# Side-chain replacements in a minibinder against a Rieske domain

A histidine, following a proline and a cysteine in a loop, was the most distinctive residue of the target site. The target was a Rieske domain-containing protein from Gemmatimonadota, and the design was a 69-residue minibinder. All structures and outcomes described here were computed, and none was measured.

Target sequence: MDRRRFVELTAGSLATAALPACASLVATPVRPVGGVVRLVVRNHPQLEQAGGFLRIRPAGEATPLYVLALEGGAYAVVSPICTHLQCTVNVEGTRMVCPCHGSTYDREGRVLRGPAMQPLRRYPARVTAEGELVIELGGGS

Starting binder sequence: GKVLYRVEFAMLTPDNPDELVTRYALVERVGDDRYNVYLFDEDGKPYPPMEDRTWESVQNLYRLERLDV

The predicted pose of the binder on its target:
Amino acid sequence: MDRRRFVELTAGSLATAALPACASLVATPVRPVGGVVRLVVRNHPQLEQAGGFLRIRPAGEATPLYVLALEGGAYAVVSPICTHLQCTVNVEGTRMVCPCHGSTYDREGRVLRGPAMQPLRRYPARVTAEGELVIELGGGS
Amino acid sequence: GKVLYRVEFAMLTPDNPDELVTRYALVERVGDDRYNVYLFDEDGKPYPPMEDRTWESVQNLYRLERLDV
């Protein structure tokens, strides 16, 4: 449906312009070795902030992943694919929100608000004593 | 009133990891920095509204282009 037809159906009226903006899909490329991604946390300031996160794109993976800082120096790594109808969730403060139907997840990918009923896919991740985040991609998931 | 936008957001699948989709949305201010978003599907049918969002939340979910009508 084009813009003019949509306007006719909604009895559209002009209103004040809003500044254009977009959700960013830019992700940090990373290279897995043996199915494992290693990130030096101090090289990624986004991961050192309370409530911070980093989008990564592992080479050979079809989708980016979200790396989310948790309390206590821990991290969660999740797929951004909404478990309802596969729109991509966006990080919004302490939550991730699907733009399509408003499914909402916590920073560990657990469902807070439907229509999604299943958590986001989560990848094993740990921080070493040397400050590296080690992420296991699994051999085909 | 409601303001008409063309919105873009990602619908990532294993086969199309960078696919952006375009839809129409009406955005209605319902309070101080509070908005309802009425997203429409490809056929022009409404999704359930996303209520009581801040403008920052709206801009985080969508790339928006206001439409002159």

Each candidate carried replacements in the binder and was compared with the parent sequence, the best design up to that point.

## The strands and their neighbouring loops

The first candidate had glycine in place of Arg53, a strand residue that formed a salt bridge with target Glu92. Its predicted engagement with the target faded. No reliable pose emerged, probably because glycine removed the charge pair and favoured the strand less.

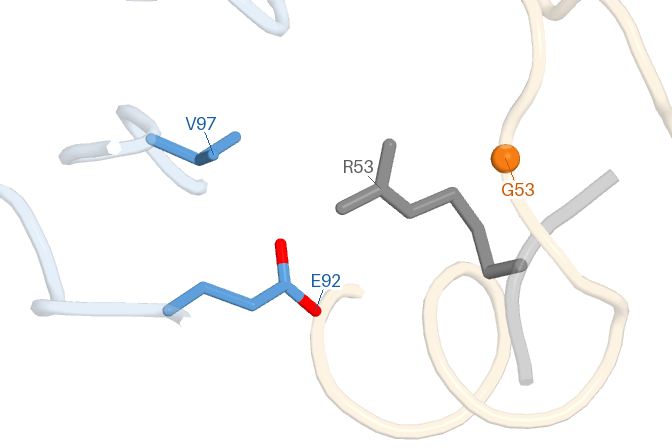
Glycine in place of Arg53 near target Glu92 and Val97, with the old side chain gray, the new residue orange and target residues blue. Each close-up shows one of several predicted models, with close polar atoms joined by dashes; a bond that most other predictions lack is treated as absent in the text.

The next candidate combined tyrosine in place of Leu12, arginine in place of Leu39 and tyrosine in place of Met50. Loop residue Leu12 had touched target Pro64 and Thr88, while the two strand residues met target Cys100 and Gly102, respectively. Predicted affinity was lower than the parent's. The binder could not be placed confidently, and the bulkier side chains may have crowded the interface.

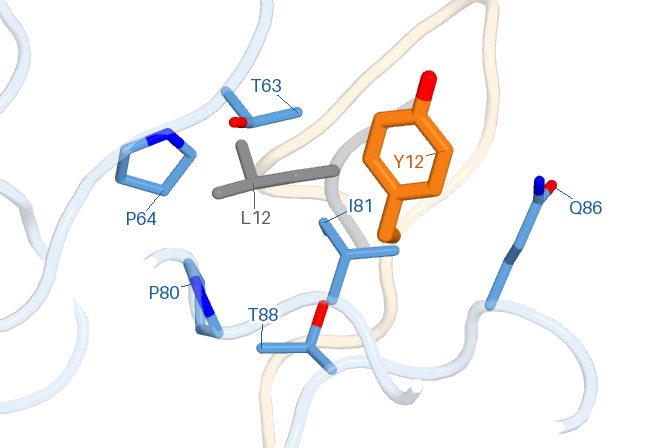
Tyrosine in place of Leu12, near target Pro64, Gln86 and Thr88.

Arginine in place of Tyr24 removed a strand ring that lay against target Arg3 and Phe6. With this replacement, modelled binding weakened. The pose became uncertain, plausibly because aromatic packing was traded for a positive charge near the target's arginine.

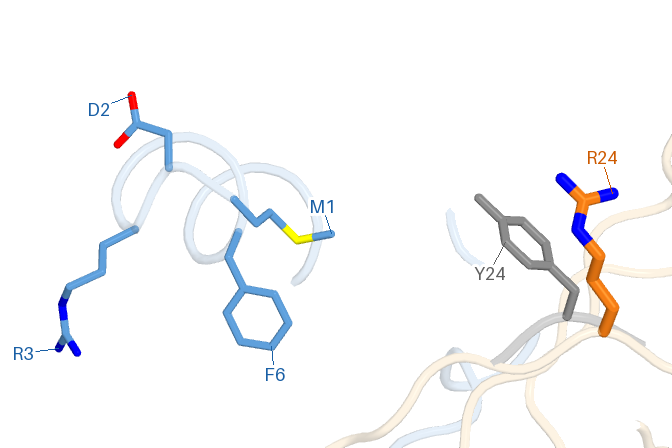
Arginine in place of Tyr24, near target Arg3 and Phe6.

## The helix and the flanking contacts

One candidate carried isoleucine in place of Leu61, glycine in place of Arg63 and phenylalanine in place of Leu67. Helical Leu61 had rested on target Asn90, Val97 and Pro99, strand residue Arg63 on target Ala21 and Cys22, and Leu67 only grazed the target. Engagement was predicted to fade. Without a dependable pose, no single replacement could be blamed.

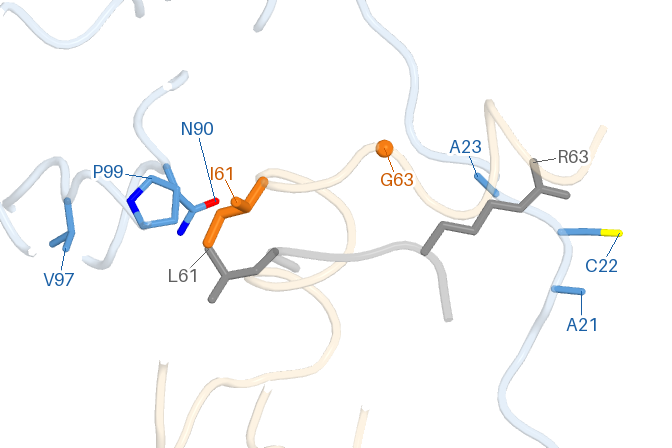
Isoleucine in place of Leu61 and glycine in place of Arg63, near target Cys22, Val97 and Pro99.

Another had lysine in place of Tyr62, glutamine in place of Arg63 and valine in place of the peripheral Asp68. Loop residue Tyr62 had covered target Pro99 and hydrogen-bonded to its backbone. Computed affinity fell below the parent's. No firm placement was found, and losing the ring against proline may have contributed.

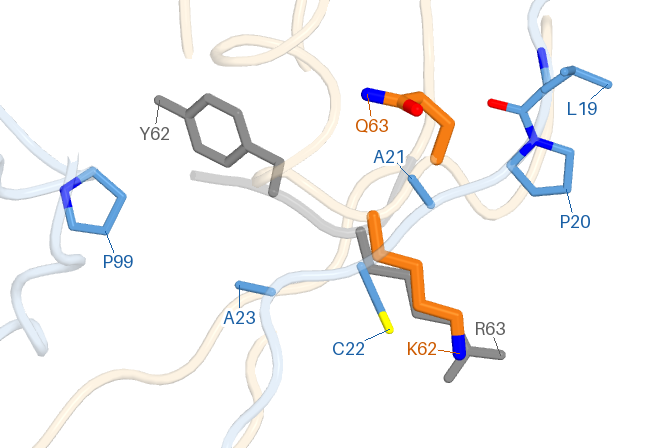
Lysine in place of Tyr62 and glutamine in place of Arg63, overlaid on the parent pose near target Cys22 and Pro99.

Leucine in place of Phe9, isoleucine in place of Ala10 and lysine in place of Arg53 came together. On the first strand, Phe9 had touched target Pro99 and Cys100, while Ala10 touched target Leu25 and paired backbones with target Thr88. Predicted binding weakened. The model settled on no pose, although lysine preserved the charge facing target Glu92, and the cause remained unresolved.

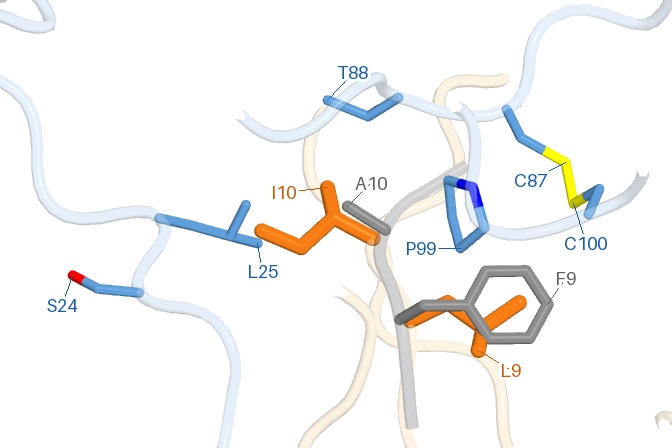
Leucine in place of Phe9 and isoleucine in place of Ala10, overlaid on the parent pose near target Thr88 and Pro99.

The following candidate had tyrosine in place of Leu26, valine in place of Leu39 and asparagine in place of Leu61. Leu26 had made little contact, whereas the others met target Cys100 and the patch around target Val97. Modelled engagement declined. The pose was unreliable, perhaps because shorter side chains left those surfaces less well covered.

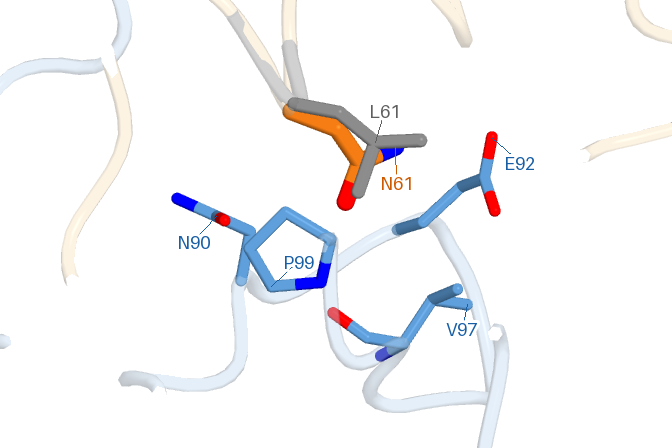
Asparagine in place of Leu61, overlaid on the parent pose near target Asn90, Val97 and Pro99.

Lysine in place of Leu4 accompanied asparagine in place of Tyr62 and tyrosine in place of Leu67. Strand residue Leu4 had leaned on target Phe6, and Tyr62 on target Pro99. Predicted affinity was lower, and the starting design remained the parent sequence. No clear pose formed, possibly because polar side chains had displaced nonpolar packing.

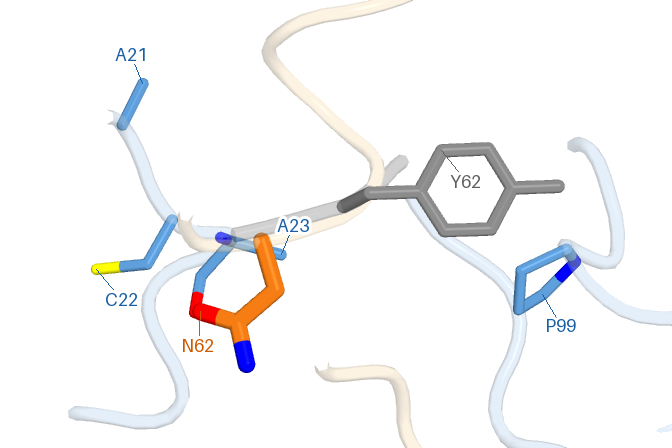
Asparagine in place of Tyr62, overlaid on the parent pose near target Cys22 and Pro99.

## The binder loops and the surfaces near target Thr88 and Glu92

Three loop replacements came together: aspartate in place of Leu12, tyrosine in place of Asp18 and glutamine in place of Tyr47. Leu12 had met target Pro64 and Thr88, Asp18 had paired with target Arg57, and Tyr47 had touched target Cys100 and His101. Predicted binding improved, and this candidate became the parent sequence. In a shifted pose, Asp12 formed a backbone hydrogen bond with target Gln86, Tyr18 lay against target Thr63, Pro64 and Thr88, and Gln47 hydrogen-bonded to target His101. Any of these might have helped.

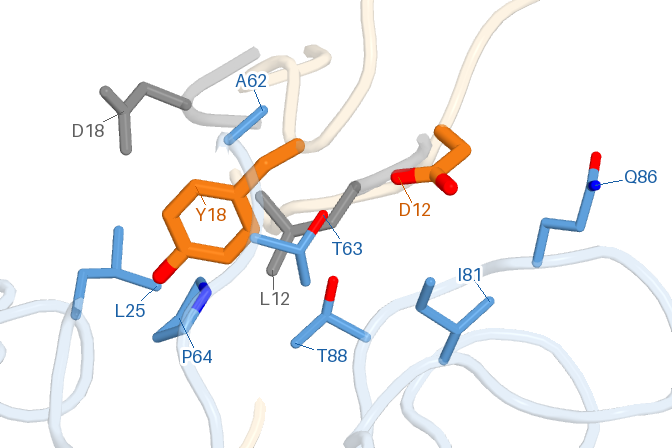
Aspartate in place of Leu12 and tyrosine in place of Asp18, near target Pro64, Gln86 and Thr88.

A further candidate had valine in place of Phe40, glutamine in place of Asn60 and glutamine in place of Arg66. Only helical Asn60 had held a steady contact, a hydrogen bond to the backbone of target Val91. Computed engagement faded. Placement was uncertain, and the longer amide may have missed that bond.

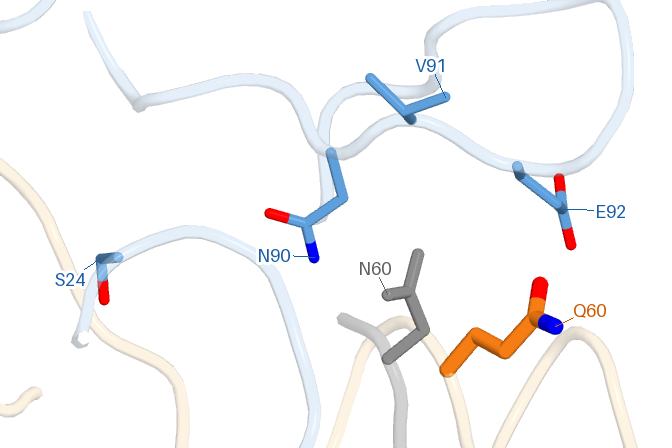
Glutamine in place of Asn60, near target Asn90, Val91 and Glu92.

Histidine in place of Phe9 was joined by leucine in place of Ala10 and valine in place of Met50. Phe9 had touched target Pro99 and Cys100, Ala10 had hydrogen-bonded to target Thr88, and Met50 had spanned target Pro99, His101 and Gly102. Predicted affinity was far higher, making this the new parent sequence.

The pose shifted again. His9 retained target Pro99, Leu10 packed against target Leu25 and Thr88, and Val50 covered target His101 and Gly102. Asp12 exchanged its bond to target Gln86 for a salt bridge with target Arg55, while Tyr18 left target Thr63. Fuller nonpolar packing and the new charge pair were plausible causes, though no replacement was isolated.

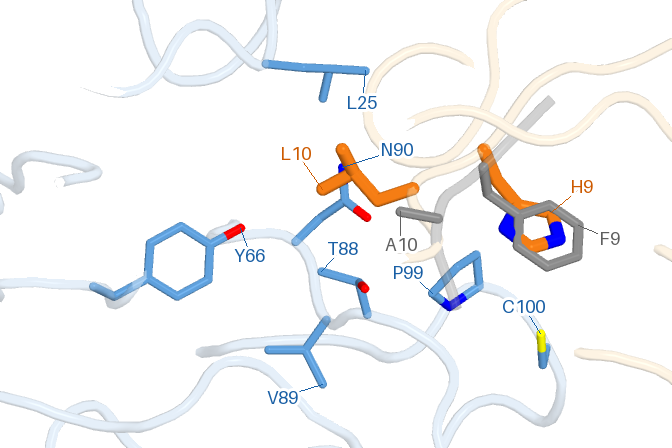
Histidine in place of Phe9 and leucine in place of Ala10, near target Leu25, Thr88 and Pro99.

Isoleucine was then put in place of Leu39, Arg53 and Leu61. The leucines had met target Cys100 and the Val97 patch, and Arg53 had paired with target Glu92 while lying near the like charge of target Arg113. Modelled binding weakened sharply. No credible pose remained, perhaps reflecting the lost salt bridge and isoleucine's different branching.

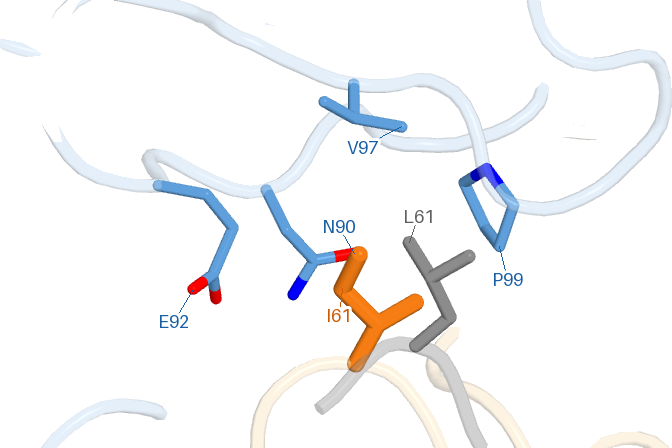
Isoleucine in place of Leu61, near target Asn90, Val97 and Pro99.

Aspartate in place of Tyr18, which by then lacked any steady target contact, restored the starting residue. Predicted engagement intensified, and the candidate became the parent sequence. Asp18 formed salt bridges with target Arg55 and Arg57, suggesting that in this pose the basic patch suited a carboxylate better than a ring.

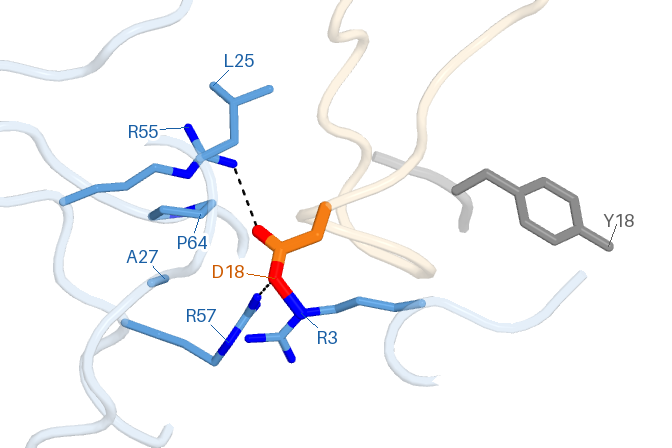
Aspartate in place of Tyr18, with the parent overlaid on the new pose, near target Arg55 and Arg57.

Another candidate combined tyrosine in place of Thr13, leucine in place of Arg23 and leucine in place of Gln47. These had only brushed target Ala62 and Thr63, Cys100, and His101, respectively. Computed affinity was far lower than the parent's. The pose could not be resolved, and such light contacts did not explain the loss.

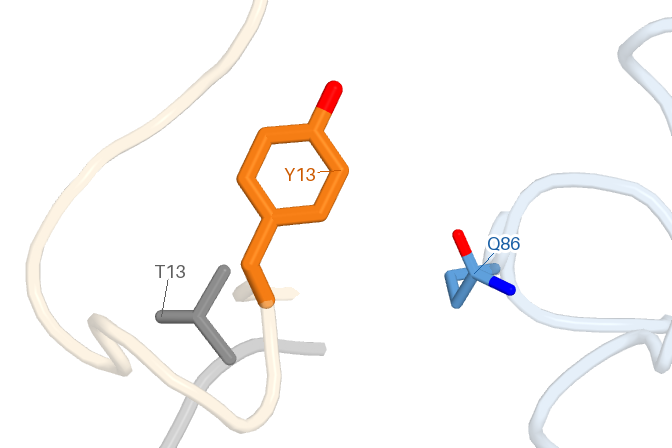
Tyrosine in place of Thr13, overlaid on the parent pose near target Gln86.

## The patch around target Val97

Glutamine in place of Leu61 altered only the helix residue resting on target Asn90, Val97 and Pro99. Predicted binding weakened greatly. In a shifted pose, Gln61 hydrogen-bonded to target Asn90 and the Val97 backbone but lost Pro99. The polar bonds apparently could not compensate for leucine's nonpolar fit.

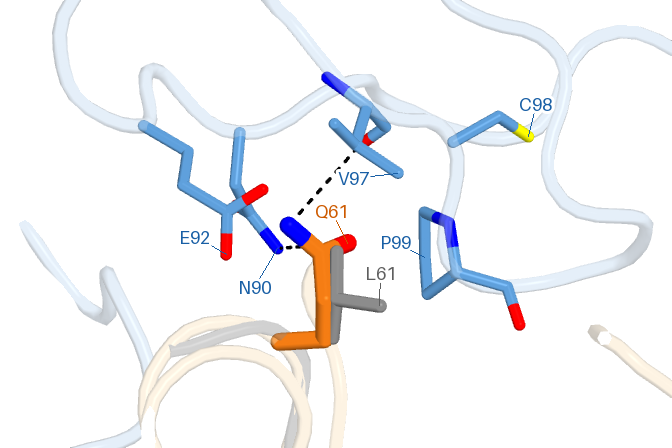
Glutamine in place of Leu61, with the parent overlaid on the new pose, near target Asn90, Val97 and Pro99.

Lysine in place of Leu61 put a charge at the same patch. Modelled engagement faded steeply. No trustworthy pose appeared, consistent with the cost of burying a charge against valine and proline.

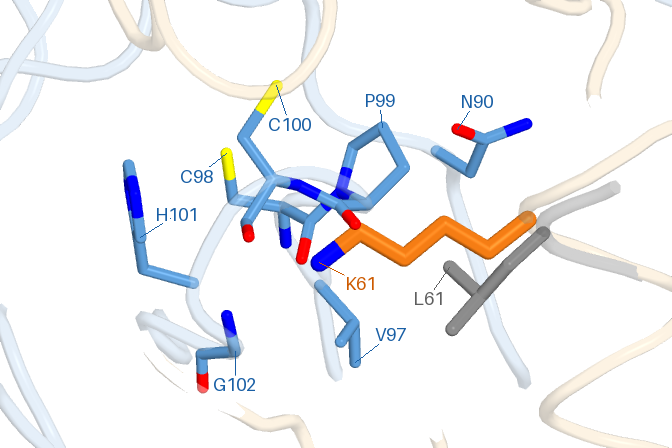
Lysine in place of Leu61, overlaid on the parent pose near target Asn90, Val97 and Pro99.

## What the predictions favoured

The best design was the candidate that restored Asp18. It carried His9, Leu10, Asp12, Gln47 and Val50, had a confidently modelled interface, and was predicted to bind far better than the starting design.

Final binder sequence: GKVLYRVEHLMDTPDNPDELVTRYALVERVGDDRYNVYLFDEDGKPQPPVEDRTWESVQNLYRLERLDV

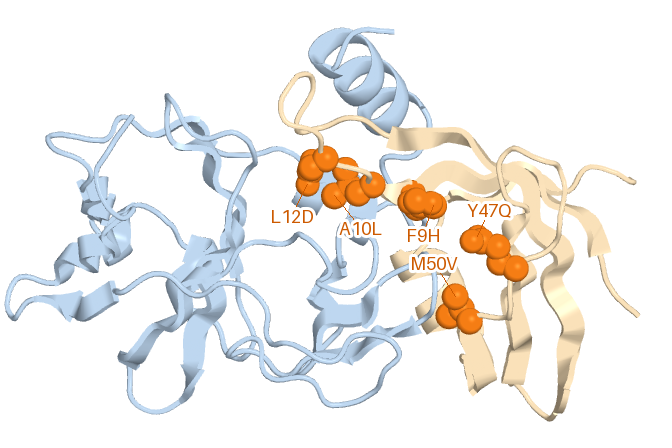
The final complex, with the target pale blue, the binder pale orange and side chains differing from the start as orange spheres.

The predictions favoured nonpolar packing bordered by matched charges. Single replacements gave the clearest support to binder Leu61 against target Val97 and Pro99, Asp18 against target Arg55 and Arg57, and, in the starting pose, Arg53 against target Glu92.

Evidence from combined replacements was less direct. It favoured acidic Asp12 near target Arg55, rings at binder positions 9 and 62 against target Pro99, and Asn60 bonding to the target Val91 backbone. It also favoured aliphatic binder residues: Leu10 at target Leu25 and Thr88, Leu39 at target Cys100, and Val50 at target His101 and Gly102.

The changes to avoid were polar or charged side chains at binder position 61, loss of Arg53 and, at least in the starting pose, arginine in place of Tyr24.